The target is a tetratricopeptide repeat protein from Cyanophyceae, or possibly one domain of it. The site is a face formed by several helices and the loop at the start of the chain, with hydrophobic side chains interspersed among polar and charged ones. The binding effects described here, like the structures behind them, are all predicted by computation, and none has been measured.

Target sequence: MHCLAIIYANQGDVEKAIAFYQQSLELKEKIGDVQGKTATFAMLGQLLAAQGDFDQALNYLQQSLKILQHLRSPDAEIVKEIIAEVEQMDGDRKFARGI

The starting design, a 78-residue minibinder: MSPEDVEFLKRQIRFMLRFGVDLESAIMFIRIFASLSPRIRRYYERLVEIRREEGDSPSARAKARRILEAILRELERQ

Co-folded model of the target and the binder:
């Protein structure tokens, strides 16, 4: 199961990191730090996916992708791959729950 | 650490190196993995020491970058 050990090892540290990045994102939005926002969206999305919050994860990852595409950055391809992995994880979870 | 944990950690480190290292962000993220690996724990402790000694200065960020690069190199050898 993808990223399962992170969830079992220290959920408290993951939750603290998520809260920190959410606060950091708010500041970066206020000061217009586009590069910092892009990285923060990507990191936050991946942590949320590891916790199984795939809807929020995809929301943050898509915001990172949108910025990278606007900038015409080749890093957009890396974020697309991450989105595809999270979508697969979400589909696998929904399949297991639905059956 | 599972192969999936390793790939997740490597990917996040690459993002931090690409978009600029923020010392506190690096500490918060690497802390998650410190309980899974004694080697990662040693790197985490070095990051915390840098913050204690220098705060979040350009010099501290340069040192944090080197630590993240070292972690990535070790993970790539596995």
């Amino acid at each position: 199961m993808h990223c399962l050990a992170i969830i079992y090892a220290n959920q408290g540290d993951v939750e603290k990191a998520i809260a920190f990045y959410q606060q950091s994102l708010e500041l970066k939005e206020k000061i217009g730090d586009v590069q910092g926002k892009t990285a923060t969206f990507a990191m936050l999305g991946q942590l949320l996916a590891a916790q199984g919050d795939f809807d929020q994860a995809l929301n943050y990852l898509q915001q990172s992708l949108k910025i990278l595409q606007h900038l015409r950055s080749p890093d957009a391809e890396i974020v697309k791959e991450i989105i595809a992995e999270v979508e697969q994880m979400d589909g696998d979870r929904k399949f297991a729950r639905g059956i | 650490m599972s192969p999936e944990d390793v790939e997740f950690l490597k990917r996040q480190i690459r993002f931090m190196l690409r978009f600029g290292v923020d010392l506190e962000s690096a500490i918060m993220f690497i802390r998650i993995f410190a309980s899974l690996s004694p080697r990662i724990r040693r790197y985490y402790e070095r990051l915390v020491e840098i913050r204690r000694e220098e705060g979040d200065s350009p010099s501290a960020r340069a040192k944090a970058r080197r630590i993240l690069e070292a972690i990535l190199r070790e993970l790539e050898r596995q």

The binder meets the target through its first two helices and the loop between them. Every change is made in the binder, and each variant is built on and compared with the incumbent, the best design so far.

Variant 1 combines F15L, M28I and F33L, and its predicted affinity is much lower. In the incumbent, F15 on the first helix lies against the target's A42, I78, V79 and I82. On the second helix, M28 meets target K16, A17 and F20, while F33 touches target I6. The variant cannot be placed reliably on the target. Losing two aromatic rings may leave hydrophobic surface uncovered, but no single change can be blamed.

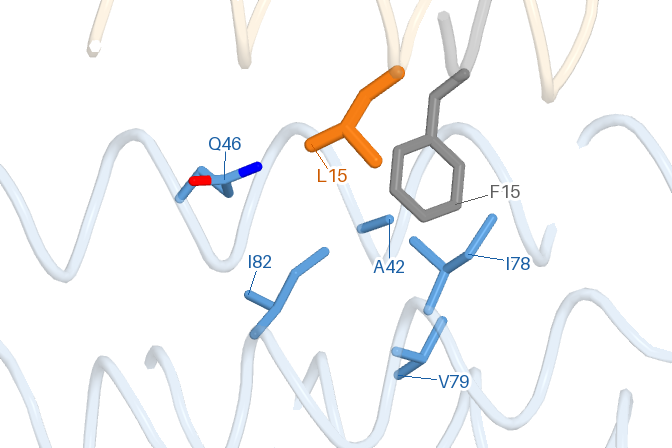
F15L beside target A42, I78, V79 and I82, with the old side chain in gray, the new one in orange and target residues in blue. These views use one predicted model apiece and draw its polar contacts as dashes; the text follows the consensus of the predictions, so the two can differ.

Variant 2 makes only F8H, and predicted affinity is lower. The phenylalanine, on the first helix, rests on the target's Q46 and L47; with histidine, no dependable binding arrangement emerges. A smaller, more polar ring is probably a poorer partner for the leucine.

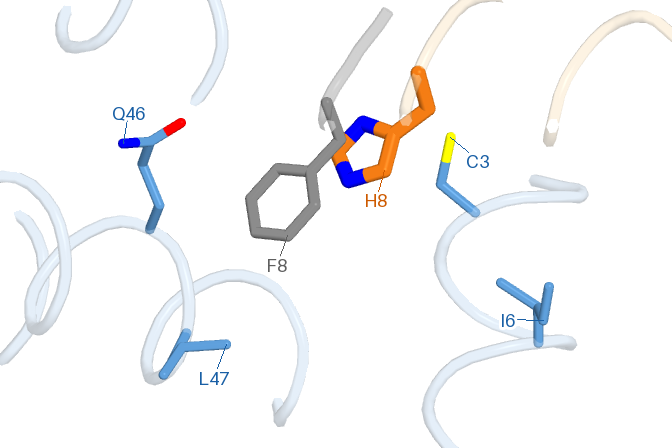
F8H with target C3, I6, Q46 and L47.

With M28A alone, variant 3 leaves predicted affinity about the same. Alanine keeps the contact with target F20 but no longer reaches K16 or A17, so the methionine's extra length appears to contribute little. The starting design remains the incumbent.

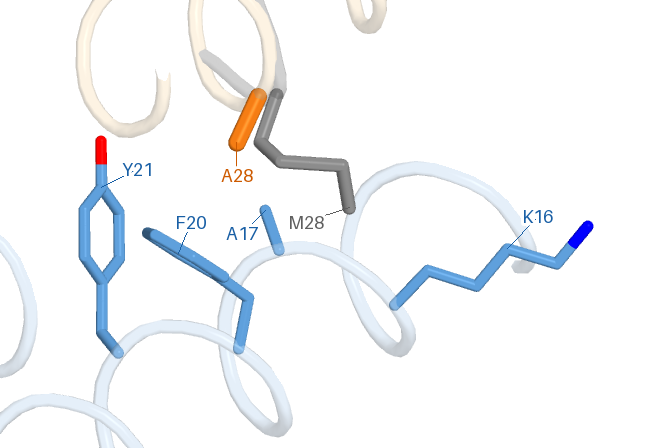
M28A with target K16, A17, F20 and Y21.

Variant 4 tries E4T, and predicted affinity is essentially unchanged. Near the start of the first helix, the glutamate only grazes target C3. Threonine settles against target L4, while binder S25 stops packing against target Y21. A new contact need not be a net gain, and this change is not kept.

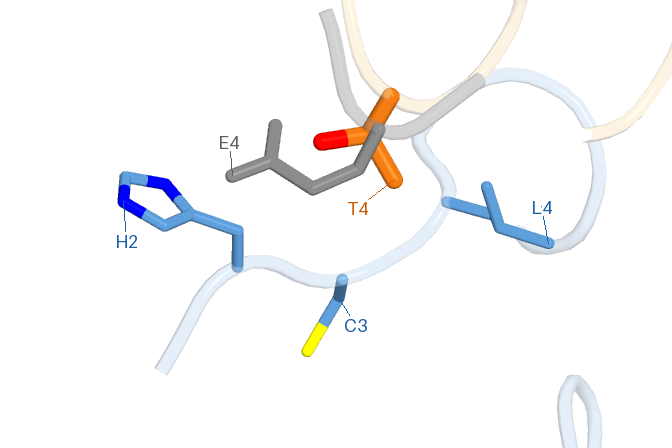
E4T with target H2, C3 and L4.

For variant 5, with D5T, R11Y and I32A, predicted affinity is lower. D5 hardly meets the target, but R11 on the first helix hydrogen-bonds to target Q46, lies against I82 and forms a salt bridge with E85. I32 on the second helix covers target D13 and V14. The variant's position is uncertain, and either the missing positive charge or the shortened hydrophobic side chain could be responsible.

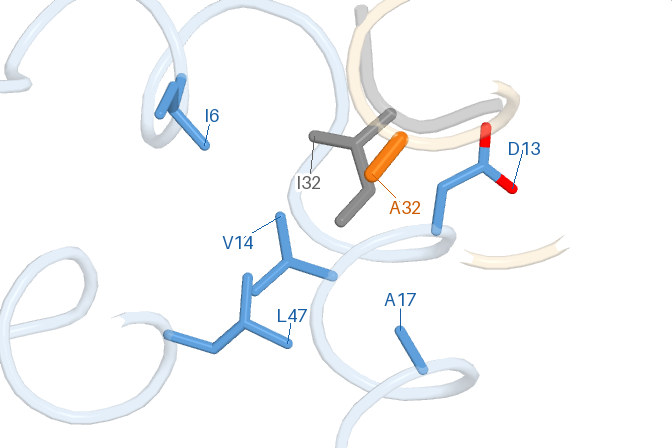
I32A near target D13, V14, A17 and L47, with the variant overlaid on the incumbent's pose.

Variant 6 brings together R18A, D22G and F29S. Predicted affinity is far lower. R18 pairs with the target's D75, loop residue D22 just brushes target F20, and F29 on the second helix sits on target M43 and L47. No reliable complex is found. Alanine cannot form the salt bridge and serine cannot replace the ring, so there are at least two plausible causes.

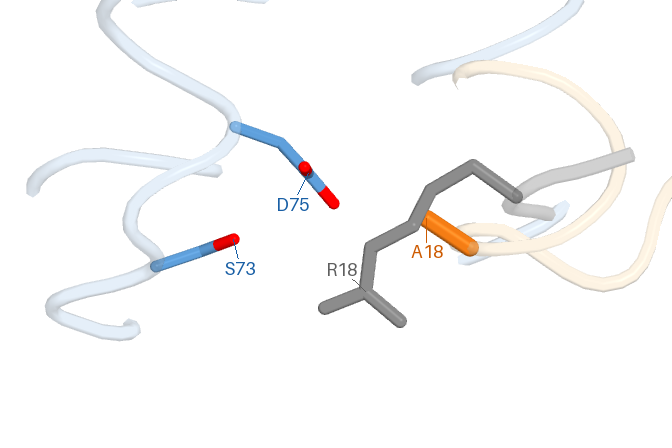
R18A with target S73 and D75.

F8H, Q12V and I32V make up variant 7, whose predicted affinity is much lower. Q12, a helical turn beyond F8, contacts target M43 and hydrogen-bonds to Q46. Valine cannot make that side-chain bond, and at position 32 it offers less bulk than isoleucine. The binding arrangement is unresolved. Since F8H alone costs less, one or both valines probably add to the loss.

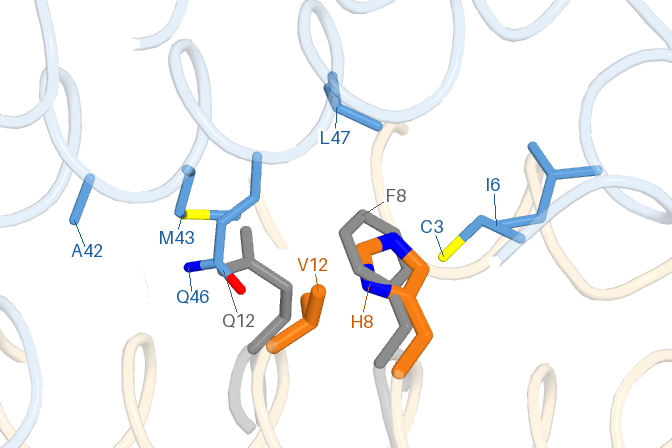
F8H and Q12V near target I6, M43, Q46 and L47, with the variant overlaid on the incumbent's pose.

Variant 8 carries E4D, F29Y and I32M, with little difference in predicted affinity. D4 touches target A5. Y29 keeps target M43, hydrogen-bonds to its backbone and trades L47 for Y21, while M32 retains target D13 and V14 and picks up L47. Contacts along the first helix are both gained and lost. Large, mostly nonpolar replacements seem tolerable at 29 and 32, at least together, but the incumbent stays.

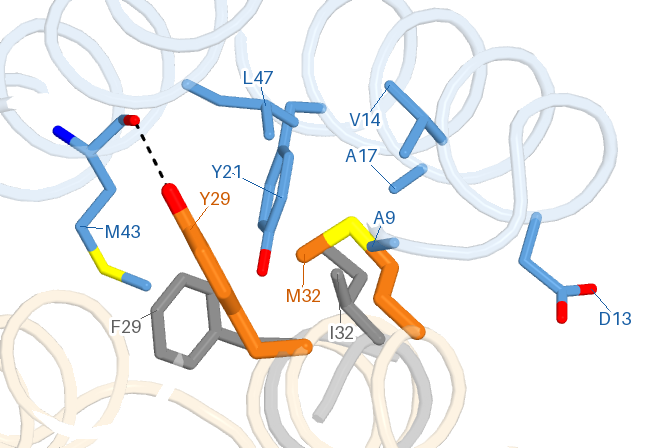
I32M and F29Y with target D13, V14, Y21, M43 and L47.

In variant 9, F8N, R11Q and F33I give far lower predicted affinity. The rings that meet target L47 and I6 are gone, as is the charge that pairs with E85, and the variant has no trustworthy placement. Asparagine fits the suspicion that small polar residues suit position 8 poorly, though its effect is not isolated.

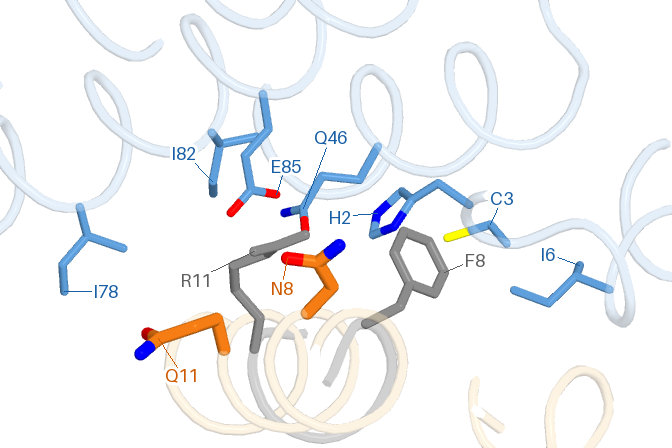
F8N and R11Q near target I6, Q46, I82 and E85, with the variant overlaid on the incumbent's pose.

Variant 10 pairs S25D with M28A, and predicted affinity is higher. S25, on the second helix, lies against target Y21 and shares a backbone hydrogen bond with it. Aspartate preserves these interactions, adds hydrogen bonds to target S24 and T40, and forms a salt bridge with K28. A carboxylate is well matched to this cluster of hydroxyls and a lysine. Binder A28 now touches target F20 and Y21.

Because M28A alone is neutral, S25D is the likelier source of the gain, although the smaller neighbor may help it fit. Both changes pass into the new incumbent.

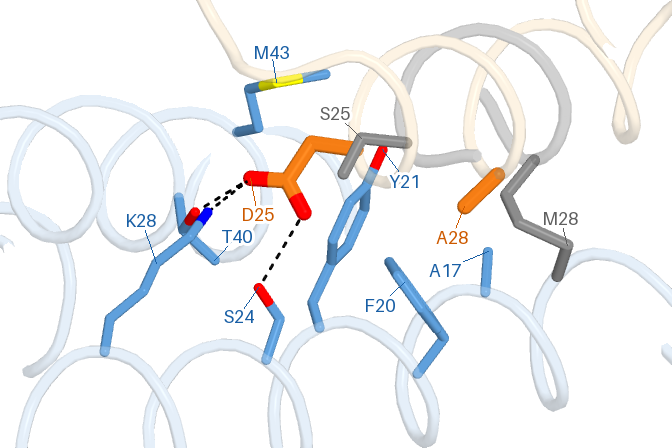
S25D and M28A with target F20, Y21, S24, K28 and T40.

Variant 11 introduces F8M. Predicted affinity is much lower. In the current incumbent, F8 touches target L4, L47 and A50; methionine keeps L47 and A50 but misses L4. That modest difference does not fully explain so large a drop. Hydrophobicity alone seems insufficient here, and a broad, rigid ring may matter.

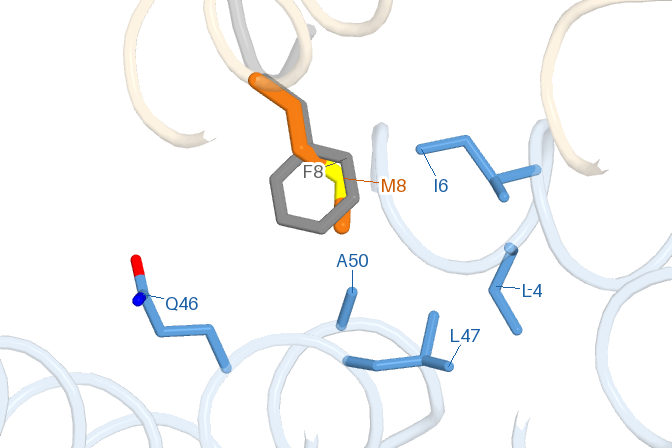
F8M with target L4, Q46, L47 and A50.

Predicted affinity for variant 12, with F8Y, F19M and Y43F, is higher. Tyrosine keeps a large ring at position 8, now against target I7 and A50 instead of L4, L47 and A50, and hydrogen-bonds to the backbone of target Q46. In the binder's loop, M19 retains target A39 and D75 but gives up the phenylalanine's contacts with L68 and I78 and a backbone hydrogen bond to Q35. Position 43, on the third helix, has no consistent target contact before or after.

The tyrosine's hydrogen bond is an attractive explanation, but the credit belongs to the set. All three changes are carried forward.

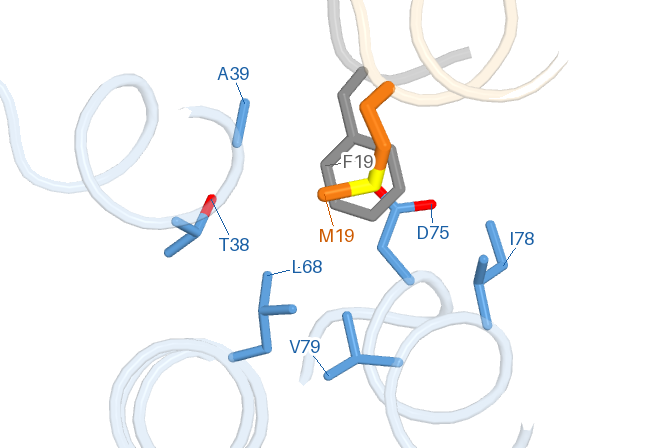
F19M with target T38, A39, L68, D75, I78 and V79.

Variant 13 tests R11A, I32K and L36F, and predicted affinity is far lower. In the incumbent, R11 pairs with target E85, I32 nestles among target V14, A17 and L47, and L36 on the second helix touches target A9. The variant's placement is unreliable. A lost salt bridge, a charge in a hydrophobic patch and a bulkier residue at 36 could each contribute.

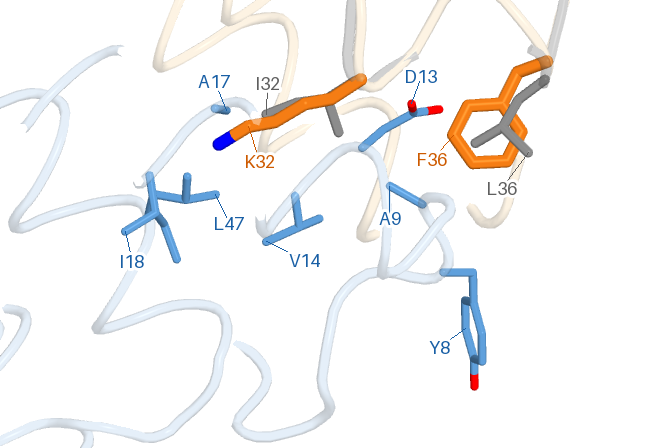
I32K and L36F near target A9, V14, A17 and L47, with the variant overlaid on the incumbent's pose.

With E4R and I32G, variant 14 has much lower predicted affinity. Position 4 stays peripheral, skimming target I6 instead of target Y8. Glycine loses the isoleucine's hold on target V14, A17 and L47, and the binder shifts. Binder R18 gains a salt bridge to target E81, but binder D22 comes close to the like-charged target D33. I32G is the likelier cause, since glycine both removes packing and tends to destabilize helices.

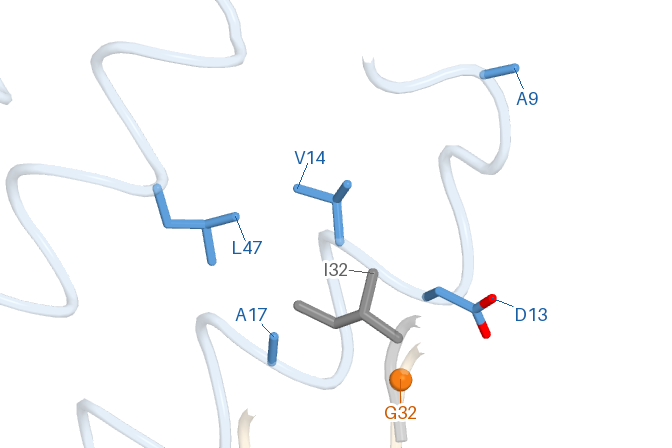
I32G with target V14, A17 and L47.

Variant 15 makes E4V and D25H, for a lower predicted affinity. V4 rests on target C3. H25 still hydrogen-bonds to target S24 and T40 and contacts F20 and Y21, but the salt bridge to K28 disappears. Binder I32 also slips off target A17 and L47. The result supports a role for negative charge at 25, although E4V may share in the loss.

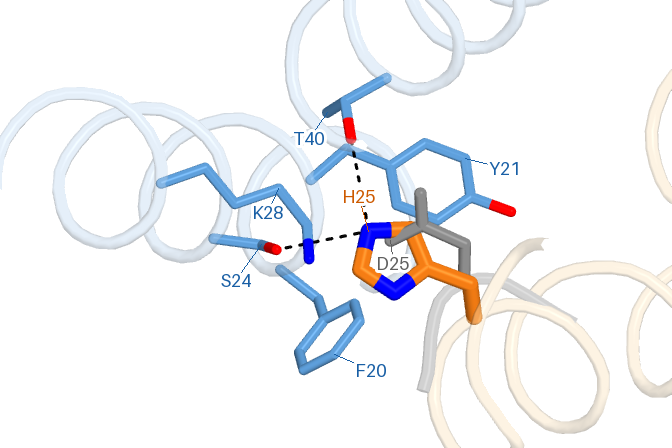
D25H with target F20, Y21, S24, K28 and T40.

D5S, Y8L and Q12L come together in variant 16, where predicted affinity is lower. Binder D5 lies against the target's Y8 and hydrogen-bonds to its backbone, whereas serine only grazes target I7. L8 keeps target I7 and A50 but loses the bond to the Q46 backbone. L12 packs against target M43 and Q46 without the glutamine's hydrogen bond. The added nonpolar contact apparently fails to make up for the lost polar ones.

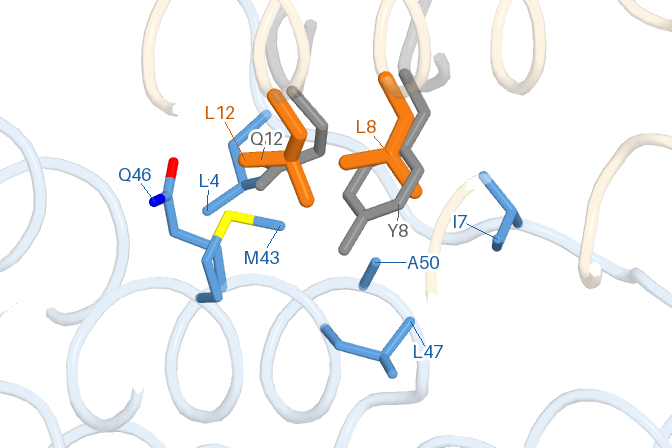
Y8L and Q12L with target I7, M43, Q46, L47 and A50.

Variant 17 makes the single change G20P, and predicted affinity is higher. This loop glycine has no persistent target contact, and proline only brushes target A39, so direct contact hardly explains the gain. Proline restricts the backbone and may hold the loop in a shape suited to binding. Elsewhere, binder Y8 and R11 gain contact with target L4, and R11 takes over from Q12 in hydrogen-bonding to target Q46. This variant becomes the incumbent.

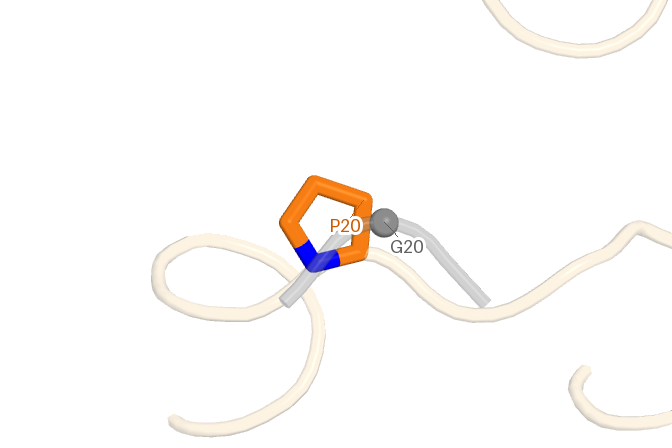
G20P, with no target residue near enough to be drawn.

Variant 18 combines D5H, R11I and M19F. Its predicted affinity is much lower. H5 keeps the hydrogen bond to the backbone of target Y8 but loses the one to A9. I11 touches target H2 and C3, giving up the arginine's hydrogen bonds to H2 and Q46 and its salt bridge to E85. F19 covers much the same surface as methionine, apart from target V79. R11I is a reasonable suspect, though the changes are not separated.

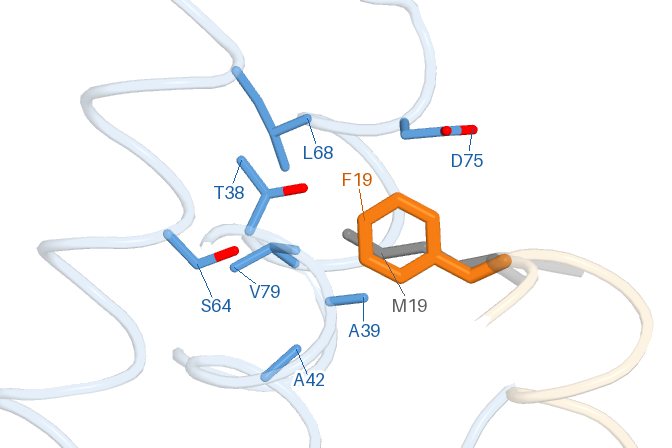
M19F with target T38, A39, L68, D75 and V79.

The best design overall is variant 17, which differs from the start by F8Y, F19M, G20P, S25D, M28A and Y43F. Its predicted affinity is much higher than the starting design's, and its interface is modelled with confidence.

Final sequence: MSPEDVEYLKRQIRFMLRMPVDLEDAIAFIRIFASLSPRIRRFYERLVEIRREEGDSPSARAKARRILEAILRELERQ

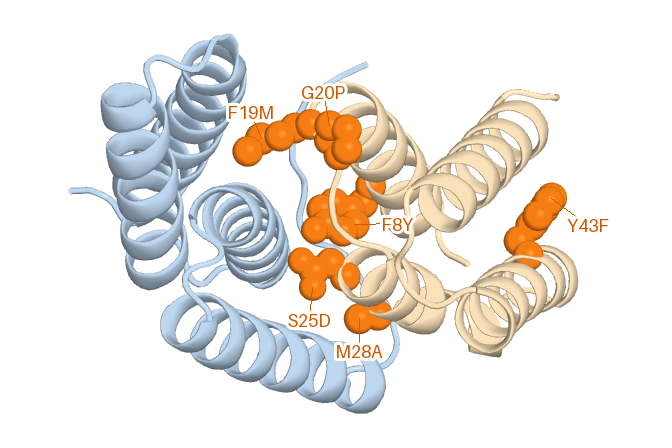
The whole final complex, with the target in pale blue, the binder in pale orange and the side chains that differ from the start as orange spheres.

Against this target, the predictions favor a large aromatic residue at binder position 8, beside target L47 and A50, with tyrosine also able to hydrogen-bond to the target backbone. They favor aspartate at 25, facing target S24, T40 and K28, and proline in the loop at 20. Alanine suffices at 28, and position 4 shows no clear preference.

Other preferences rest on combined changes and are less certain. The favored designs keep F15 against target A42, I78 and I82, an aromatic residue at 29 against target M43, and a sizeable hydrophobic residue at 32 near target A17 and L47. Methionine at 19 covers target A39 and L68. Around this packing, binder R11 pairs with target E85, R18 with target D75 or E81, and D5 bonds to the backbone of the target's opening loop.

The predictions argue against histidine or methionine at 8 and, more tentatively, against shrinking or charging position 32, removing the arginine at 11, or giving up the negative charge at 25.